# Designing a minibinder against bacterial thioredoxin

A loop tyrosine was the most distinctive residue of this site on bacterial thioredoxin, offering both an aromatic face to rest against and a hydroxyl for hydrogen bonding. The binder was a helical protein of 77 residues. All structures and binding outcomes here were estimated by computation, and none was measured.

Target sequence: MQKTFTIDQTFFTGKEAFDWLMQESDQLIIVKFVAPYCPSCETLKPVLHQIAEENTGKLHLVELDMSEEPELAINFGVRSAPTVVLLKHQQTLAQIAGLKPKKQYTEMIQSAL

Starting binder: SFEALVDELLRRIGERLKREGEYSFMAFVFNVSRVKKLIREEREALEGMSREELERLFLRERPLAARRAEEAARAAN

Folding the sequences together gives this model.
């Protein structure tokens, strides 16, 4: 067993972690879809990291690379990177396509907590 | 190194798709996904190939959707 996931974790990567969270967590799940060679994805990384750190214990942040999981991206209607999807109780609450100001992410996340 | 060569070839996929009038973000994503899957499944074989062989393998394949459309067209005569 190479990975152990716990509900106390905030940061996750990959489909295995995502599937586990969808099954095991009642908290807000923030999915960040990224792609290779994506400067905007690199710009977004510290922004979402800071928001997640400020809300430890209230949410999970999962990074999914679209080139690793293209079918999953399609299932969510995600066609660009970066795209942020907010999920709770297996329902999509919001979807933010493209790089946006930090305030937009903060407001959307606060309303979904 | 193999990793550096793969990175170079992956970057060229986007340029090839644009040159051929086939570029979309999702076409690029699917092409990269195909190469990553091939590397996961056949790494030792790929590490044994010449640059020219890898170029043919990574840069000639069309997106799956385009290949399925061509197959459907051929089946219709």
């Amino acid at each position: 067993m190479q990975k152990t996931f716990t509900i106390d974790q905030t940061f996750f990567t990959g489909k295995e972690a995502f599937d586990w969270l969808m099954q095991e967590s009642d908290q807000l799940i923030i999915v960040k879809f990224v792609a290779p060679y994506c400067p905007s994805c690199e710009t977004l990384k510290p922004v979402l990291h800071q928001i997640a750190e400020e809300n430890t214990g209230k949410l999970h942040l999962v990074e999914l690379d679209m080139s690793e999981e293209p079918e999953l991206a399609i299932n969510f209607g995600v066609r660009s990177a970066p795209t942020v999807v907010l999920l709770k109780h297996q329902q999509t609450l919001a979807q933010i396509a493209g790089l946006k100001p930090k305030k937009q992410y903060t407001e959307m996340i606060q309303s979904a907590l | 190194s193999f990793e550096a060569l793969v990175d170079e070839l992956l970057r060229r996929i986007g340029e090839r798709l644009k040159r051929e009038g086939e570029y979309s973000f999702m076409a690029f994503v699917f092409n990269v996904s195909r190469v990553k899957k091939l590397i996961r499944e056949e790494r030792e074989a790929l590490e044994g190939m010449s640059r020219e062989e890898l170029e043919r393998l990574f840069l000639r394949e069309r997106p799956l959707a385009a290949r399925r459309a061509e197959e459907a067209a051929r089946a219709a005569n």

In the starting model, binder Asp7, Leu10 and Arg11 on helix 1 and Phe28 on helix 2 surrounded that tyrosine, target Tyr37. Helix 2 also covered target Met66, Pro70 and Ile74, and its Lys36 paired with target Asp65 and Glu68. Each mutant was built on and compared with the template, meaning the best design so far.

## 1. Val29→Leu, Phe30→Leu, Ser33→Ala

These substitutions in helix 2 were predicted to strengthen binding. The longer Leu29 kept target Met66 and reached Ser67. Leu30, however, lost target Ile74 and only grazed Pro70, Ala33 gave up a hydrogen bond to the Ser67 backbone, and binder Met26 left Met66. The extra reach at position 29 may have outweighed those losses. This mutant became the template.

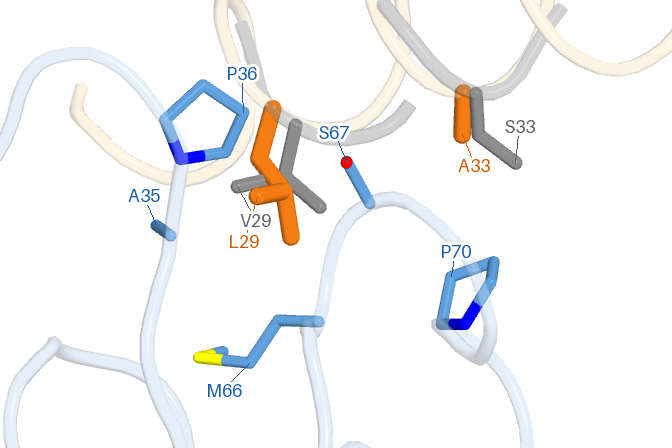
Val29→Leu and Ser33→Ala near target Met66, Ser67 and Pro70, with old side chains gray, new ones orange and target residues blue. Only one of the repeated predictions is pictured each time, with dashes for its possible hydrogen bonds; some don't hold up in repeat predictions, and the text doesn't count them.

## 2. Gly14→Arg, Leu30→Phe

The binder with this pair was a far weaker predicted hit than the template. Gly14 on helix 1 had made no lasting target contact, and Leu30 very little. The mutant could not be placed reliably on the target, so contacts offered no explanation, and it was dropped.

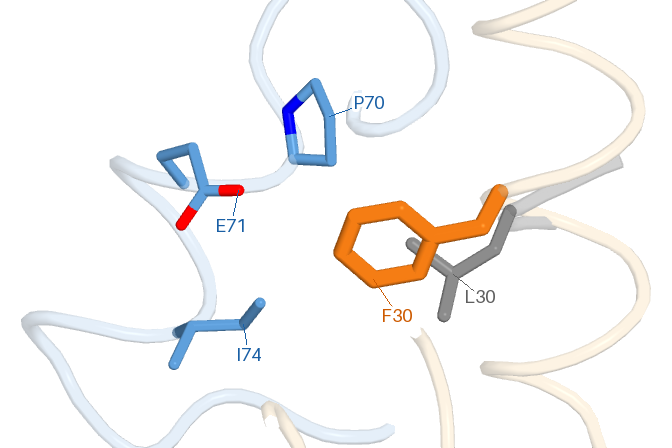
Leu30→Phe beside target Pro70, Glu71 and Ile74.

## 3. Leu30→Phe, Ala33→Ser, Arg62→Tyr

With these substitutions, the binder was expected to bind more tightly. The Phe30 ring lay across target Pro70, Glu71 and Ile74, a helical surface that leucine had hardly reached. Ser33 recovered its hydrogen bond to the target Ser67 backbone, and binder Met26 returned to Met66, although binder Lys36 no longer leaned on Ser67. Position 62 on helix 3 had no lasting target contact before or after, so the restored pair seemed the likelier cause. All three substitutions were carried forward.

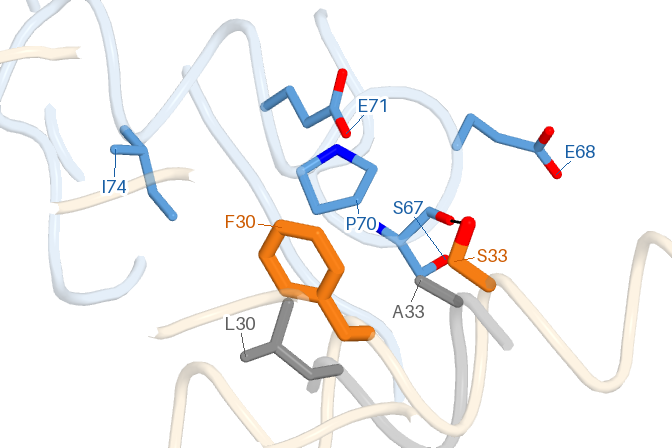
Ala33→Ser and Leu30→Phe with target Ser67, Pro70, Glu71 and Ile74.

## 4. Leu10→Phe, Leu29→Gln, Ala72→Leu

With these changes in place, predicted binding fell. Phe10 met target Tyr37 as leucine had, and Leu72 on helix 3 firmed up faint contacts with target Glu71 and Ile74. Gln29 kept Met66 but lost Ser67, while binder Lys36 lost its salt bridge to Asp65. A polar amide beside a nonpolar methionine may have been costly, as may the broken ion pair. The template stood.

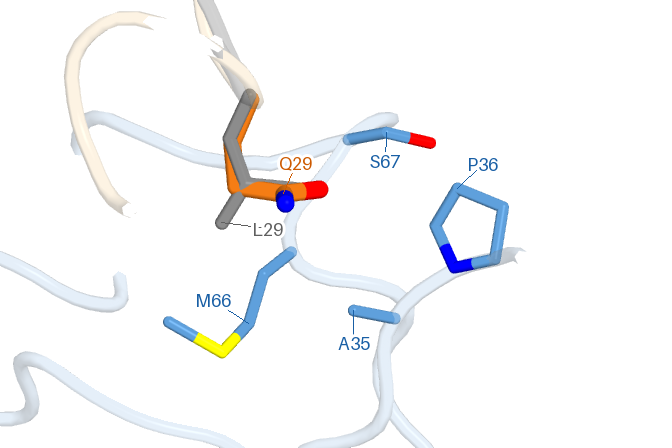
Leu29→Gln among target Ala35, Pro36, Met66 and Ser67.

## 5. Asp7→Asn, Leu29→Ser

Set against the template, this variant was predicted to bind far more weakly. Asp7 had hydrogen-bonded to target Tyr37, and Leu29 had covered Met66 and Ser67. No dependable arrangement emerged for the mutant, perhaps because small, polar serine could not replace that cover. Neither change was kept.

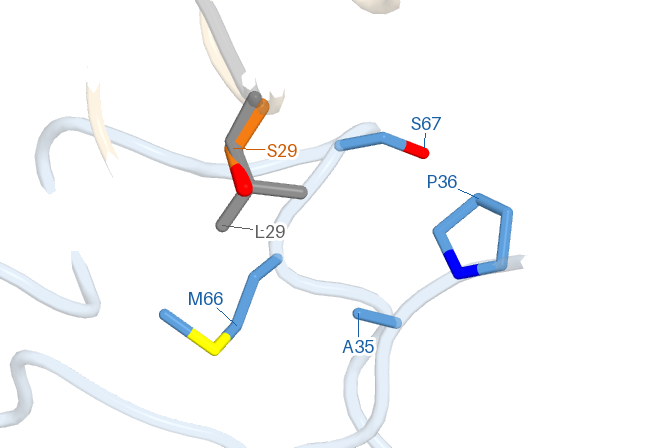
Leu29→Ser facing target Ala35, Pro36, Met66 and Ser67.

## 6. Phe25→Met, Ala73→Tyr

These substitutions greatly weakened computed binding. Phe25 on helix 2 had nestled among target Ala35, Met66, Arg79, Ser80 and Ala81, whereas Met25 retained only Ser80 and Ala81. Tyr73 on helix 3 settled against target Ile74 and Arg79, and binder Met26 and Leu29 gained contacts too. These additions apparently could not replace a rigid ring spanning the target's loops, and the template was retained.

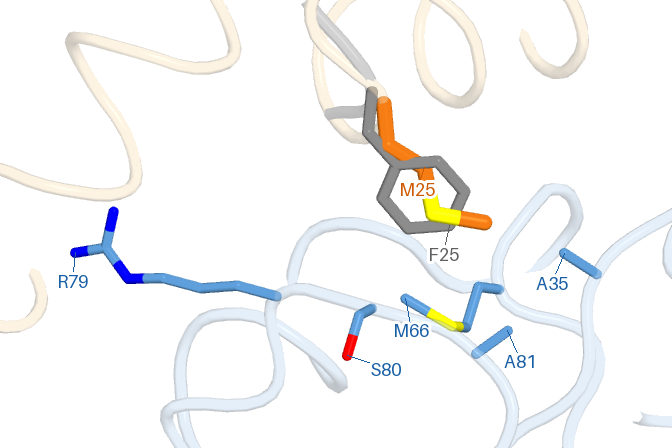
Phe25→Met among target Ala35, Met66, Arg79, Ser80 and Ala81.

## 7. Arg11→Pro, Phe28→Ile, Val32→Leu

The binder carrying these changes was modelled as a much weaker hit. Arg11 and Phe28 had flanked target Tyr37, and Val32 had touched Ser67. The mutant's position was uncertain, but proline may have disrupted helix 1, and isoleucine removed an aromatic partner for the tyrosine. It was discarded.

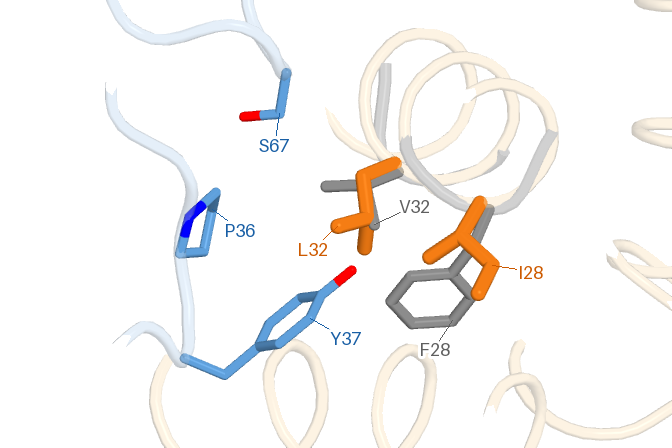
Val32→Leu and Phe28→Ile near target Pro36, Tyr37 and Ser67.

## 8. Arg11→Val, Leu29→Gln, Phe30→Arg

With this combination, the binder was expected to bind far less tightly. Valine shortened a neighbour of target Tyr37, while polar side chains replaced those covering target Met66, Pro70 and Ile74. Lost hydrophobic burial was a plausible cause, though there was no trustworthy complex to inspect. The template stayed.

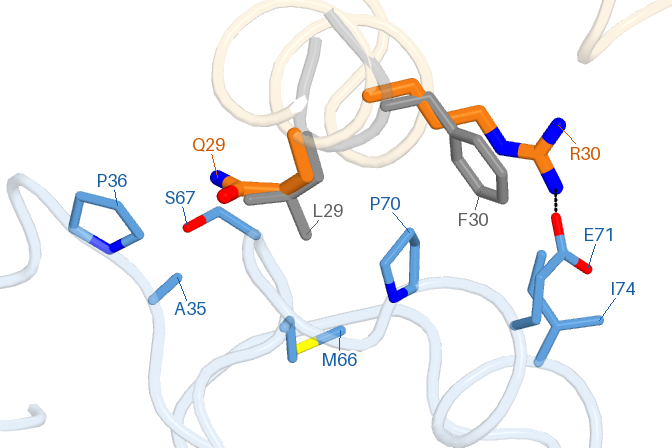
Phe30→Arg and Leu29→Gln with target Met66, Ser67, Pro70 and Ile74.

## 9. Phe25→Leu, Ser33→Ala

With this pair in place, modelled binding fell. Leu25 reached only Ser80 of the target pocket that phenylalanine had filled, and Ala33 lost the hydrogen bond to target Ser67. Binder Leu29 picked up Pro36 and binder Ala72 picked up Ile74, but the mutant was not kept. As with methionine, being hydrophobic seemed insufficient at position 25.

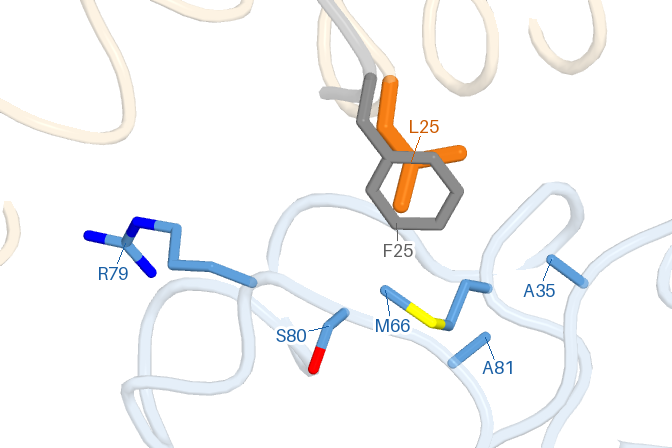
Phe25→Leu beside target Ala35, Met66, Arg79, Ser80 and Ala81.

## 10. Phe28→Ile, Leu29→Ala

Compared with the template, this variant was computed to bind far more weakly. Phe28 had rested on target Tyr37, and Leu29 on Met66 and Ser67. Shrinking both probably stripped too much surface from helix 2, and no convincing binding mode remained. The template was unchanged.

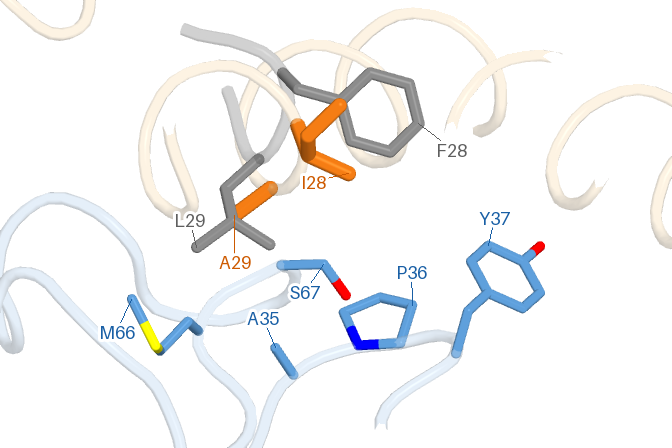
Leu29→Ala and Phe28→Ile near target Tyr37, Met66 and Ser67.

## 11. Asp7→Leu, Phe30→Tyr

These substitutions were predicted to weaken binding. Leu7 lay against target Tyr37 and hydrogen-bonded to it through the backbone, but binder Leu10 lost touch with that tyrosine. Tyr30 preserved the phenylalanine contacts and added a hydrogen bond to target Glu71. Such a bond need not repay the cost of removing water from its partners, although the rearrangement around Tyr37 could equally have been responsible. Both changes were left behind.

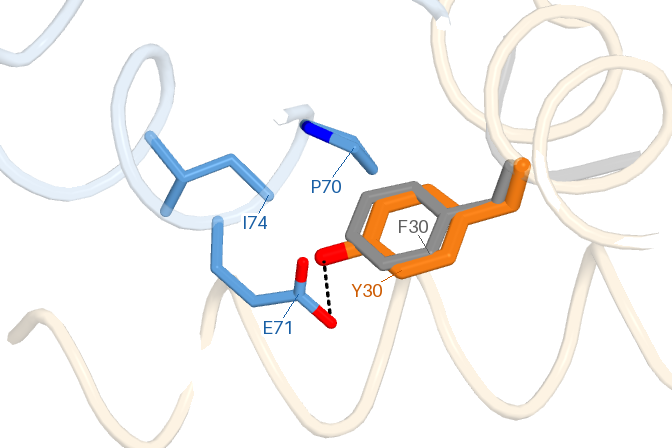
Phe30→Tyr against target Pro70, Glu71 and Ile74.

## 12. Phe25→Trp, Phe30→Arg

The binder with these replacements was a far weaker predicted hit. It had no well-defined placement and was set aside. Tryptophan may have been too bulky for the pocket between target Ala35, Met66 and Ser80, while arginine brought charge to where a ring had covered Pro70 and Ile74.

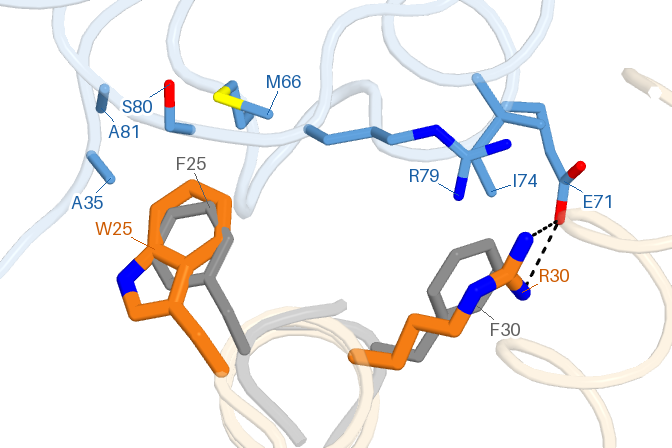
Phe25→Trp and Phe30→Arg with target Ala35, Met66, Ile74 and Ser80.

## 13. Gly14→Arg, Asn31→Met

With these substitutions, the binder was expected to bind more tightly. Where glycine had offered no side chain, the long Arg14 hydrogen-bonded to the backbone of target Tyr37. Neither residue at position 31 engaged the target consistently, though methionine generally suits a helix better than asparagine. Arg14 had also appeared in mutant 2, so its value probably depended on the surrounding sequence. Both substitutions entered the template.

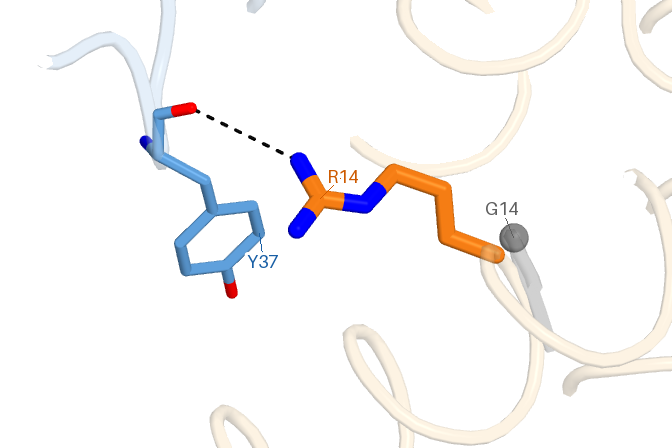
Gly14→Arg beside target Tyr37.

## 14. Phe30→Gln, Val32→Tyr

With these two in place, computed binding fell sharply. Glutamine removed the ring lying on target Pro70, Glu71 and Ile74, and tyrosine may have crowded Ser67 where compact valine had fitted. The modelled complex was too uncertain to confirm either idea, and the template remained.

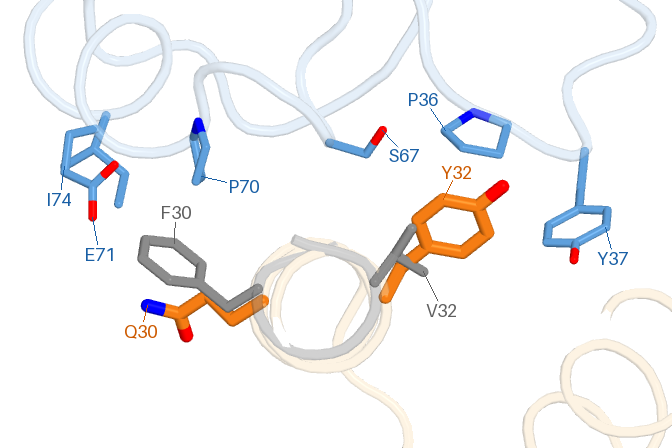
Val32→Tyr and Phe30→Gln near target Tyr37, Ser67, Pro70 and Ile74.

## 15. Leu29→Met, Ala72→Val

Relative to the template, this variant was predicted to bind more tightly. Met29 held target Met66 and Ser67 and extended to Ala35 and Pro36, as its long, flexible side chain presumably allowed. Val72 added target Glu71 to alanine's contact with Ile74, and binder Met26 gained Pro70. Either substitution could have contributed, and both were carried forward.

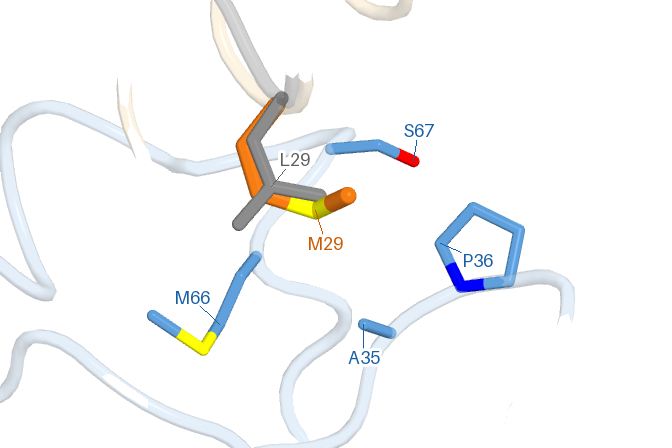
Leu29→Met among target Ala35, Pro36, Met66 and Ser67.

## 16. Met29→Ala, Phe30→Ala

These substitutions greatly weakened predicted binding. Together, Met29 and Phe30 had spanned the target from Ala35 and Pro36 across to Ile74. Methyl groups probably left that surface uncovered, and no reliable complex was found. The mutant was dropped.

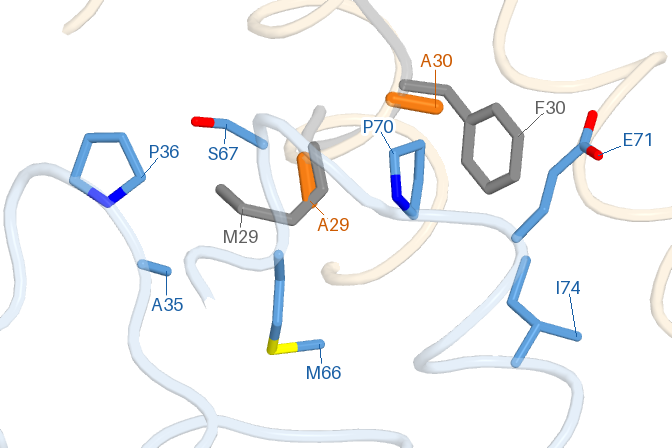
Met29→Ala and Phe30→Ala with target Pro36, Met66, Pro70 and Ile74.

## 17. Arg68→Glu, Ala73→Ser

The binder with these helix 3 changes was modelled as a hit comparable to the template. Reversing the charge at binder position 68 removed a salt bridge to target Glu71, while Ser73 only brushed Ile74 and Arg79, as alanine had. That ion pair apparently contributed little. The template was kept.

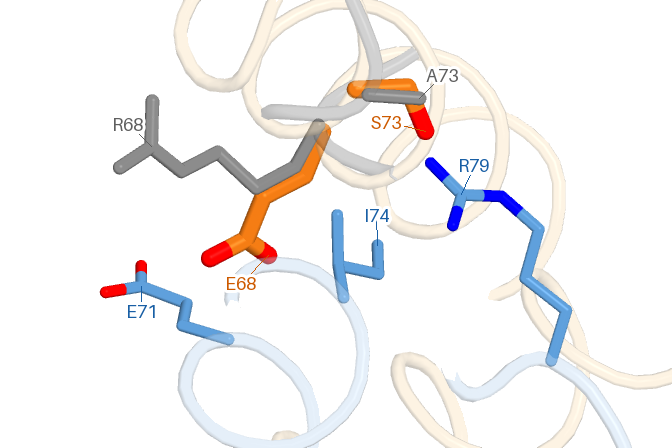
Ala73→Ser and Arg68→Glu near target Glu71, Ile74 and Arg79.

## What the target wanted

The best design was mutant 15, predicted to bind far better than the start and modelled with a confident interface. Its net substitutions were Gly14→Arg, Val29→Met, Asn31→Met, Arg62→Tyr and Ala72→Val.

Final binder: SFEALVDELLRRIRERLKREGEYSFMAFMFMVSRVKKLIREEREALEGMSREELERLFLREYPLAARRAEEVARAAN

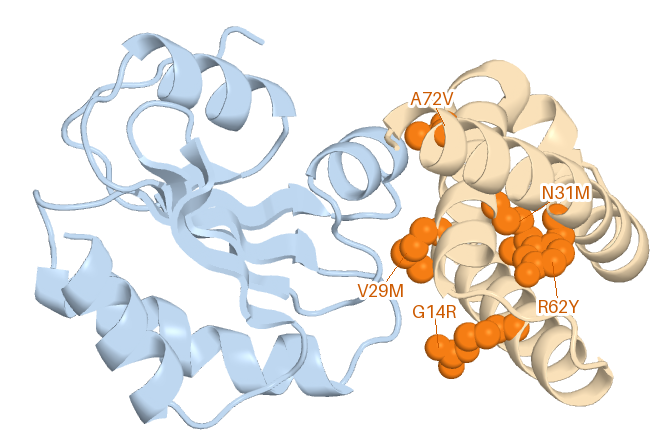
The final complex, with the target pale blue, the binder pale orange and side chains that differ from the start as orange spheres.

Because substitutions always came in groups, preferences at single positions remained inferences. The predictions favored a hydrophobic core to the interface on binder helix 2: phenylalanine at 25 between the target's loops, a long nonpolar residue such as methionine at 29 over target Met66, and phenylalanine at 30 on target Pro70 and Ile74, with binder Val72 alongside.

Around target Tyr37, they favored binder Asp7, Leu10, Arg11 and aromatic Phe28, with Arg14 reaching the backbone. At the polar edge, the best design kept compact Val32 and hydrogen-bonding Ser33 by target Ser67, and positive Lys36 and Arg40 by the acidic patch of target Asp65 and Glu68.

The predictions disfavored mutants that replaced Phe25 or Phe28, put small or polar residues at 29 or 30, enlarged position 32, or introduced proline into helix 1. Extra contacts from helix 3 did not rescue predicted binding when helix 2 fitted less well.